# Substitutions in a minibinder against a LytTR family regulator

The binder covered a surface of helices, loops and a strand in the C-terminal part of its target, a two-component transcriptional regulator of the LytTR family from Flavobacteriaceae. Lysines and arginines there surrounded a partly hydrophobic patch.

Target sequence: MNIYIVEDDIFHLEDIKISLEELGYFCIGSSDDPFEAQEQIGELKPDAVILDIHLKGKESGIELGNKIKTLYEIPVFFATSDNDKDVMSKAANINPAAYLTKPINKDDLQAALILAQKQEINSGKNATSEPENIFVKSGNKLIKVNLNSILFAHTDSKNYCSIVTTDHKKLSVRYSILKLSKKLQSLEFVQTHRSYIINWNKIDSLHEYDQTIEIQGHHIPIGRTFKEYIYKRLKVI

Starting binder, 69 residues: SYLTPEQQDRAARRAYIYLMNNLFEDSISLQRYLIRKTEDPADRAEWEAMLEDVQNAYEEYLAEVAAQQ

Co-folded model of the target and the binder:
């Protein structure tokens, strides 16, 4: 989950960034200026915005929050202090996803972001419970592929990947692994290595000694860049 | 001074996240810093391969933007 932060206090900003990283979220950008923030949010398209109500001593955070919700339909979390009664009334009219009382603690941040994630799923933007299909160009034809039939994909060459499916077929596609990963993101496909992406729901085991994931007899490497994310995503009991 | 392996991994992860969010210049800048501050030749070669991947992705992105004009 990618978060944008609008905060003019550098120490508060760093504290929020640290808390997000510990919770497994990412600060995709930040600004102390409402006009810069509006432009960057439109370009970066974060999943949520944490927004200080008071930017540069004024209520410009409330106005920015309204623009973000209206123009981009991105959930907004207001950071507020205990002494902002009149400001809280104005902010309530925007119907933000949550209020975060300064100093923002990690548990409150986690609770707010989990709730916003559930609301996004229920709103139907990414709330499909059924398998999706894609069409993959292979030679001169388009092949319909059920996403749930994909085991993993790997790099063949600079601009080509092989997609391996449950019936052990290999489909050659003219995508780099990075472009394929972007096409498959938020569909339970996870990059494990610069040359590999996997279907998370197809993992049979993880071999710690070899740093590999096993999927139906295939051994897929875990790269240094991806190791921490993979381990955090595992629910080890 | 050079980065520790842990510092290398954190920088590489952040550069990857920049790439996935189309922040190509930020990703390239961080990858170049990572390469410059990595002493071990095998580790440096891995980061150089990642930089090439980012540069290739950026070229594709620019071509797509140009084609939409």

Binder helix 1 lay across target L178, K182, Q191, T225 and F226, helix 3 met target K158, K179 and R194, and both reached target R224. Each round modified the best design so far, the incumbent. All structures and binding outcomes were computed and remain to be confirmed by experiment.

## 1. D9E/L19F

In helix 1, D9 formed a salt bridge with target R224, while L19 touched target L178 and made a backbone hydrogen bond to target K182. Calculations indicated that D9E/L19F was roughly neutral toward complex formation, so the starting design stayed. In a shifted pose, E9 touched target R224 without the bridge, and F19 lay against target L178 and K182. The substitutions may have been individually harmless or mutually offsetting.

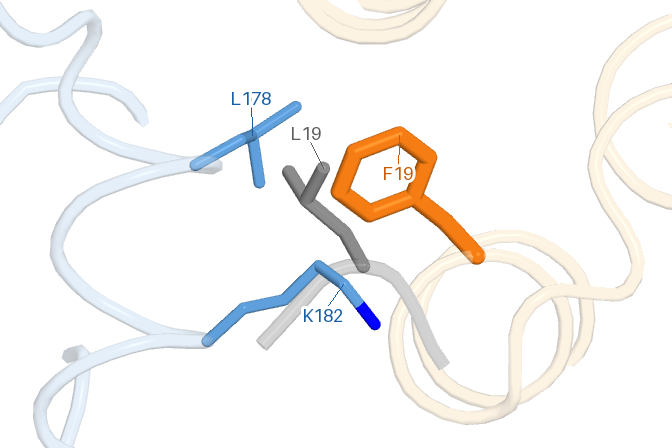
L19F beside target L178 and K182, with the old side chain gray, the new one orange and target residues blue. Dashes in these pictures mark polar contacts in a single prediction; the description keeps to bonds found in a majority of the models.

## 2. L19A

L19A shortened the leucine beside target L178. The substitution boosted predicted affinity and entered the incumbent. A19 only grazed target K182, but binder Y16 gained contact with target L178 and a hydrogen bond to target S181, and binder N56 bonded to the backbone of target K158. Removing bulk probably let the neighboring tyrosine seat more closely.

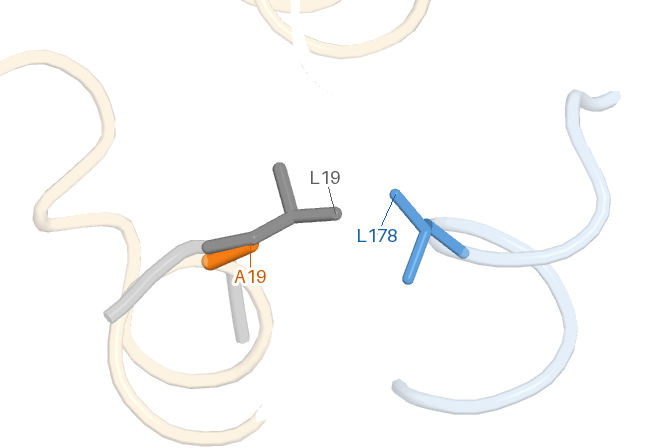
L19A beside target L178.

## 3. Y16N/N22E

Y16 in helix 1 lay against target L178, Q191 and F226 and hydrogen-bonded to target S181 and Q191; loop residue N22 bonded to target K182. With Y16N/N22E, engagement was predicted to be severely impaired. The variant could not be placed reliably. Loss of the aromatic ring was a plausible cause, although N22E may have contributed.

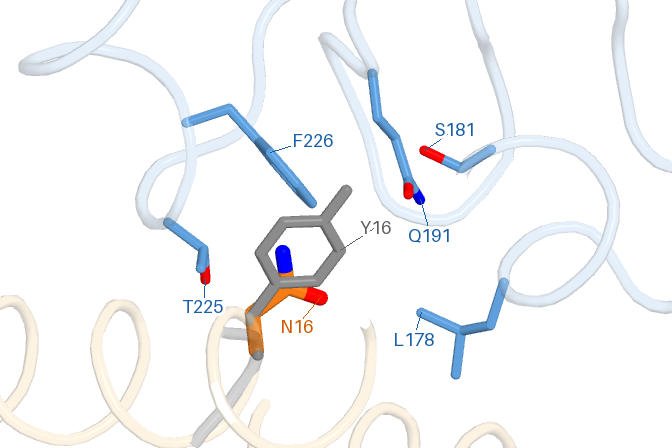
Y16N laid onto the earlier pose, near target L178, Q191 and F226.

## 4. E46Y

E46 in helix 3 formed a salt bridge with target R224. When E46Y was introduced, the computed verdict for binding was impairment. The tyrosine rested against that arginine and hydrogen-bonded to its backbone, while binder M50 gained contact with target R194. These additions apparently did not compensate for removing a negative charge near the arginine.

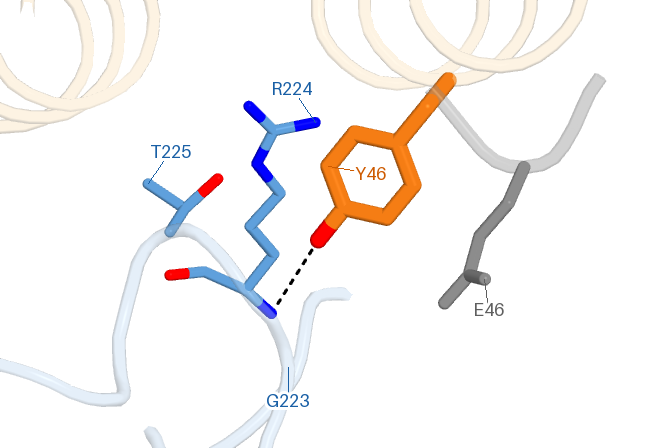
E46Y beside target G223, R224 and T225.

## 5. D43Q/N56E

In helix 3, D43 formed a salt bridge with target R224, and N56 hydrogen-bonded to target N159 and the backbone of target K158. Modelling of D43Q/N56E returned greatly impaired binding. No dependable arrangement emerged. Neutralizing the aspartate and removing the asparagine's hydrogen-bond donor could each have been costly.

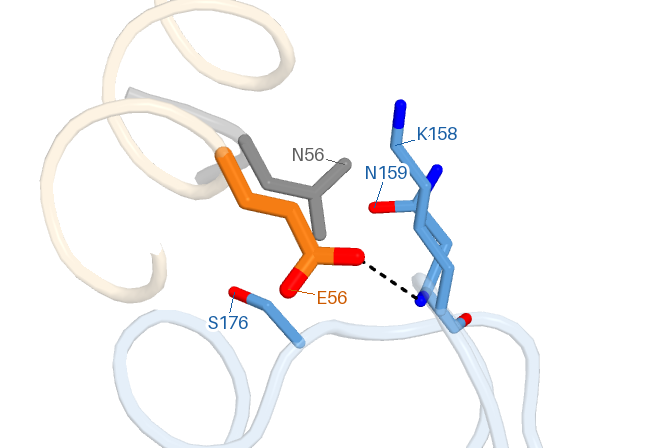
N56E beside target K158, N159 and S176.

## 6. R10G/D43H

R10 in helix 1 touched target I18, and D43 paired with target R224. Once R10G/D43H was introduced, the design became a much weaker binder in the prediction. Its position on the target was uncertain. Losing the charge at 43 was again a candidate cause, but glycine could also have destabilized helix 1.

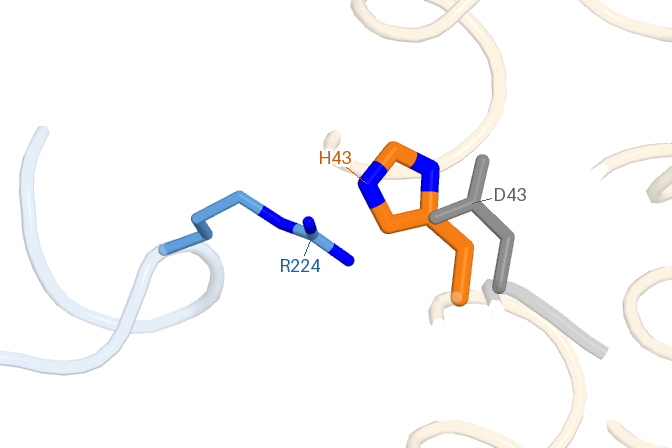
D43H beside target R224.

## 7. W47L/M50L

W47 and M50 in helix 3 rested against target R224 and T225, respectively. Calculations indicated that W47L/M50L strongly disfavored complex formation. No binding mode was well defined. Leucine preserved hydrophobicity but may have lacked the broad face of tryptophan, the reach of methionine, or both.

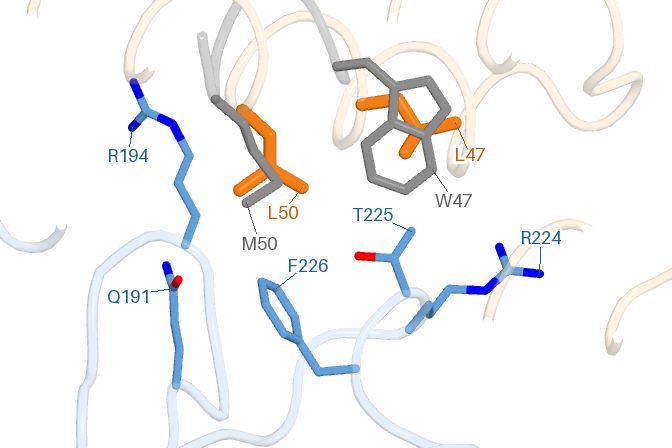
W47L/M50L near target R194, R224 and T225.

## 8. A49L/A66I

In helix 3, A49 scarcely reached target R194, and A66 had no consistent target partner. A49L/A66I raised predicted affinity, and both substitutions were carried forward. L49 lay against target R194, whereas I66 remained outside the interface. Leucine covering the arginine's aliphatic stem was the likelier explanation, although neither substitution was tested alone.

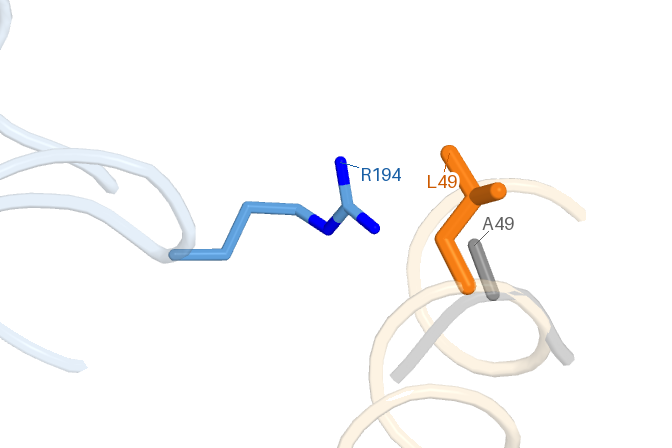
A49L beside target R194.

## 9. D9Q

D9Q replaced the helix 1 aspartate that formed a salt bridge with target R224. With this substitution, engagement was expected to be sharply impaired. Q9 still touched the arginine, but the bridge was gone. Because glutamate had been tolerated alongside L19F even without a bridge, negative charge here may have mattered more than exact pairing geometry.

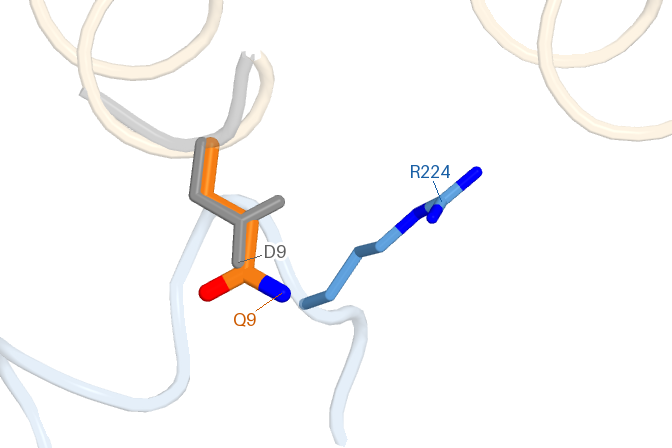
D9Q beside target R224.

## 10. R14Y/N56E

R14 in helix 1 had no persistent contact in the incumbent, while N56 bonded to target N159 and the backbone of target K158. For R14Y/N56E, the predicted verdict was impaired binding. Y14 reached target K17 and bonded to its backbone. E56 touched target K158, N159 and S176 but now bonded to the N159 backbone. Glutamate's inability to donate a hydrogen bond may have outweighed its attraction to lysine, though R14Y confounded that reading.

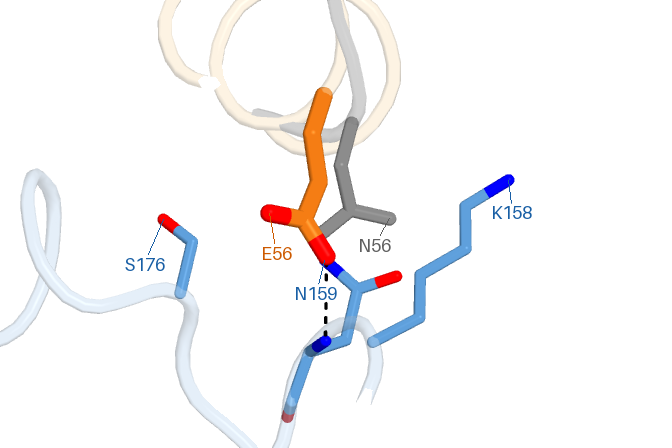
N56E with target K158, N159 and S176.

## 11. R10N/E64Q

R10 by now lacked a regular partner, and E64 in helix 3 formed a salt bridge with target K179. The model gave far poorer binding for R10N/E64Q. N10 stayed unengaged, and Q64 made only a hydrogen bond to the lysine. The binder shifted, its R13 leaving target T225 and Y229 for target E228. Loss of the charge pair may have loosened this end of the interface, but an effect of R10N could not be excluded.

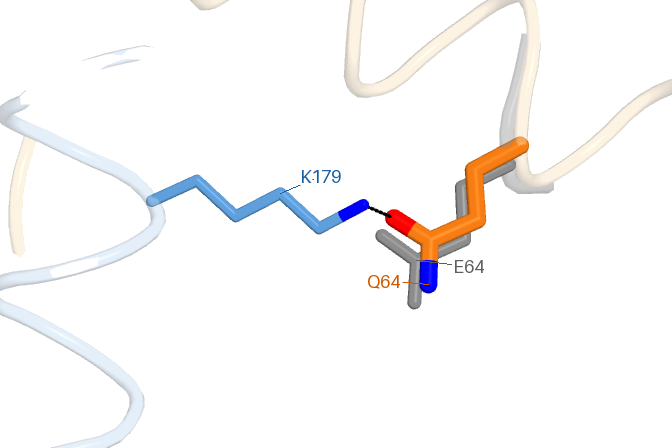
E64Q beside target K179, with the old binder laid onto the new pose.

## 12. R14D/L49H

R14 made no lasting contact, whereas L49 covered target R194. With R14D/L49H in place, the design became a far weaker predicted binder. The complex was too uncertain for contacts to explain why. Histidine may have suited the arginine's stem poorly, or the charge reversal at 14 may have acted indirectly.

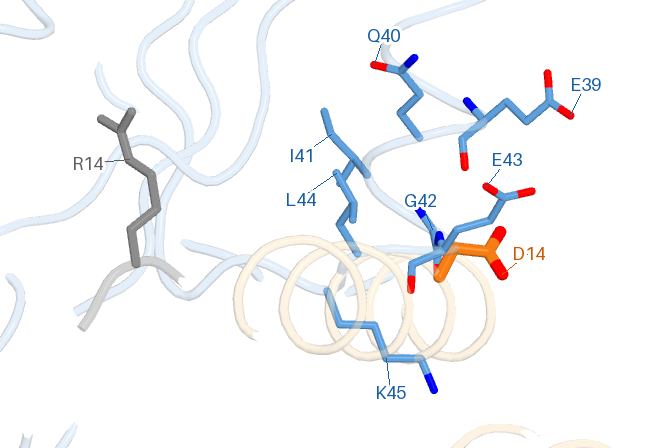
R14D laid onto the earlier pose, near target E39, E43 and K45.

## 13. R14W/M20Q

This round changed the unengaged R14 together with M20, which lay against target S181 and K182 from helix 1. According to the calculations, R14W/M20Q heavily disfavored complex formation. The pose moved: W14 met target F35, Q38 and E39, while Q20 only brushed target L178, K182 and Q191. Binder R13 left target T225 and Y229, and binder N22 lost its bond to target K182. Weaker nonpolar packing at 20, a competing contact at 14, or both may have unseated the helix.

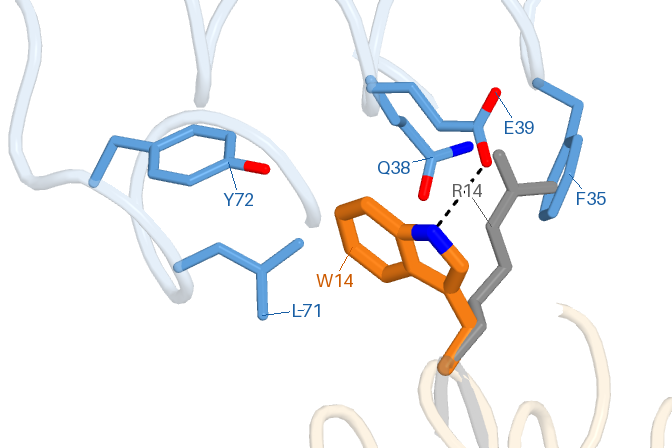
R14W near target F35, Q38 and E39, with the old binder laid onto the new pose.

## 14. R13W/E64D

R13 in helix 1 touched target T225 and Y229, and E64 paired with target K179. R13W/E64D increased modelled affinity, and the variant became the incumbent. W13 kept the arginine's contacts and added target F226, while D64 preserved the salt bridge. The indole plausibly suited this aromatic patch better than a charged side chain, although its effect was not separated from that of the shorter acid.

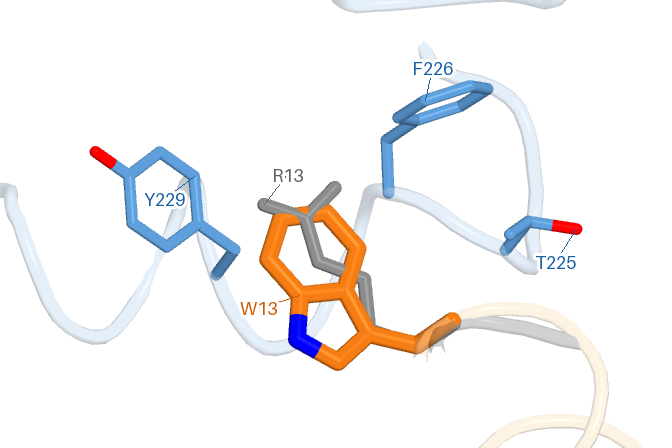
R13W beside target T225, F226 and Y229, with the old binder laid onto the new pose.

## 15. D9T/E60I

D9 paired with target R224, while E60 in helix 3 touched target K179 and hydrogen-bonded to the side chain and backbone of target S176. When the binder took on D9T/E60I, its predicted engagement fell steeply. In an altered pose, T9 hardly reached target R224 and T225, and I60 kept its neighbors without the hydrogen bonds. Either lost acid could have been responsible, and a new bridge from binder E46 to target R224 apparently did not compensate.

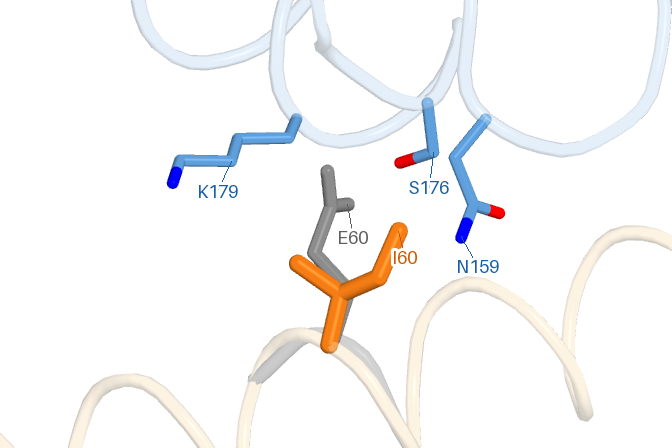
E60I near target S176 and K179, with the old binder laid onto the new pose.

## 16. N21H

N21, at the end of helix 1, had no stable target contact in the incumbent. For N21H, the computed verdict was essentially no change in binding, and the incumbent was retained. H21 touched target F26, a peripheral contact that seemed to add little.

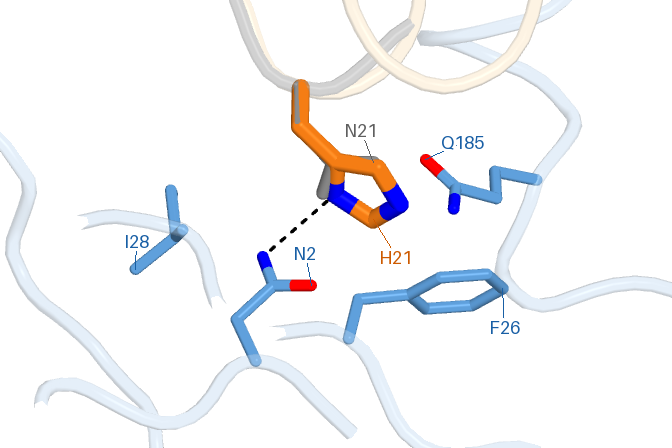
N21H near target N2, F26 and Q185, with the old binder laid onto the new pose.

## 17. Y16I/N21H

Y16 sat against target L178 and F226 and hydrogen-bonded to target Q191, while N21 was unengaged. Modelling of Y16I/N21H showed much poorer binding. I16 retained only target F226, H21 again met target F26, and binder N56 lost its bond to the backbone of target K158. Since N21H alone was neutral, Y16I probably caused the decline, with isoleucine lacking both the reach and the hydroxyl of tyrosine.

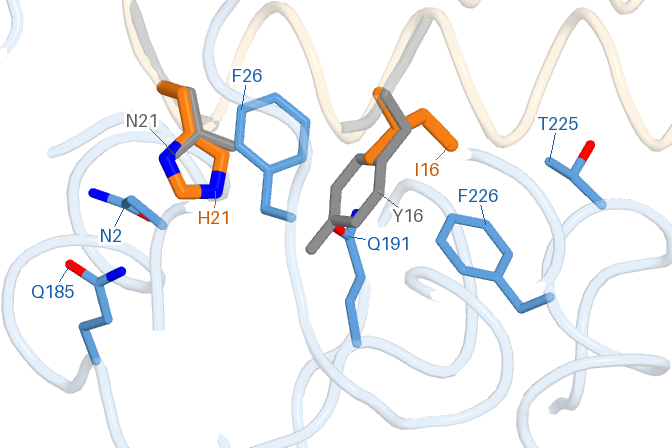
Y16I/N21H near target F26, Q191 and F226, with the old binder laid onto the new pose.

## 18. R14P/Y16A

R14 had no fixed partner, whereas Y16 spanned target L178, Q191 and F226. Once R14P/Y16A was introduced, the design was predicted to bind far more weakly. P14 stayed unengaged, and A16 merely skimmed target T225 and F226. As the pose shifted, binder M20 left target L178, S181 and K182. Ring loss would fit the other variants at 16, although proline could also have distorted the helix.

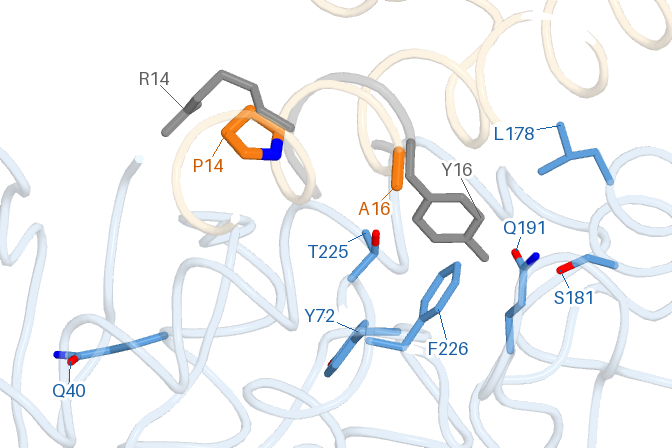
R14P/Y16A near target L178, Q191 and F226.

## The best design and what the target favored

The final incumbent carried L19A, A49L/A66I and R13W/E64D, and its predicted binding ranked far above that of the start, with a confidently modelled interface.

Final sequence: SYLTPEQQDRAAWRAYIYAMNNLFEDSISLQRYLIRKTEDPADRAEWELMLEDVQNAYEEYLADVIAQQ

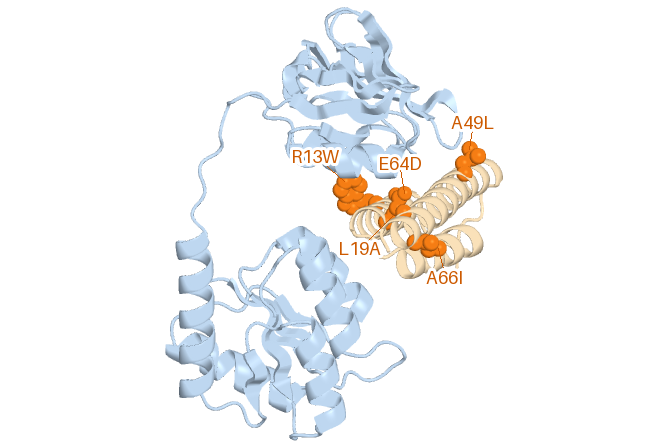
The final complex, with the target pale blue, the binder pale orange and side chains that differ from the start as orange spheres.

At the center, the predictions favored large aromatic and nonpolar binder side chains: Y16 spanning target L178, Q191 and F226, W13 over target T225, F226 and Y229, and M20 against target L178, S181 and K182, with a small alanine at 19. On helix 3, they favored W47, L49 and M50 against target R224, R194 and T225, respectively.

Around this center, they favored acids facing the basic rim: binder D9, D43 and E46 near target R224, and aspartate or glutamate at 64 for target K179. Binder D53 paired with target R194 but was never varied. Binder N22, N56 and E60 supplied hydrogen bonds to target K182, the K158–N159 loop and S176, respectively.

The evidence was clearest at binder positions 9, 16, 19 and 46, as the other preferences rested on paired substitutions. The predictions argued against neutralizing the acids, shrinking Y16, placing glycine or proline in helix 1, or trading central packing for peripheral contacts.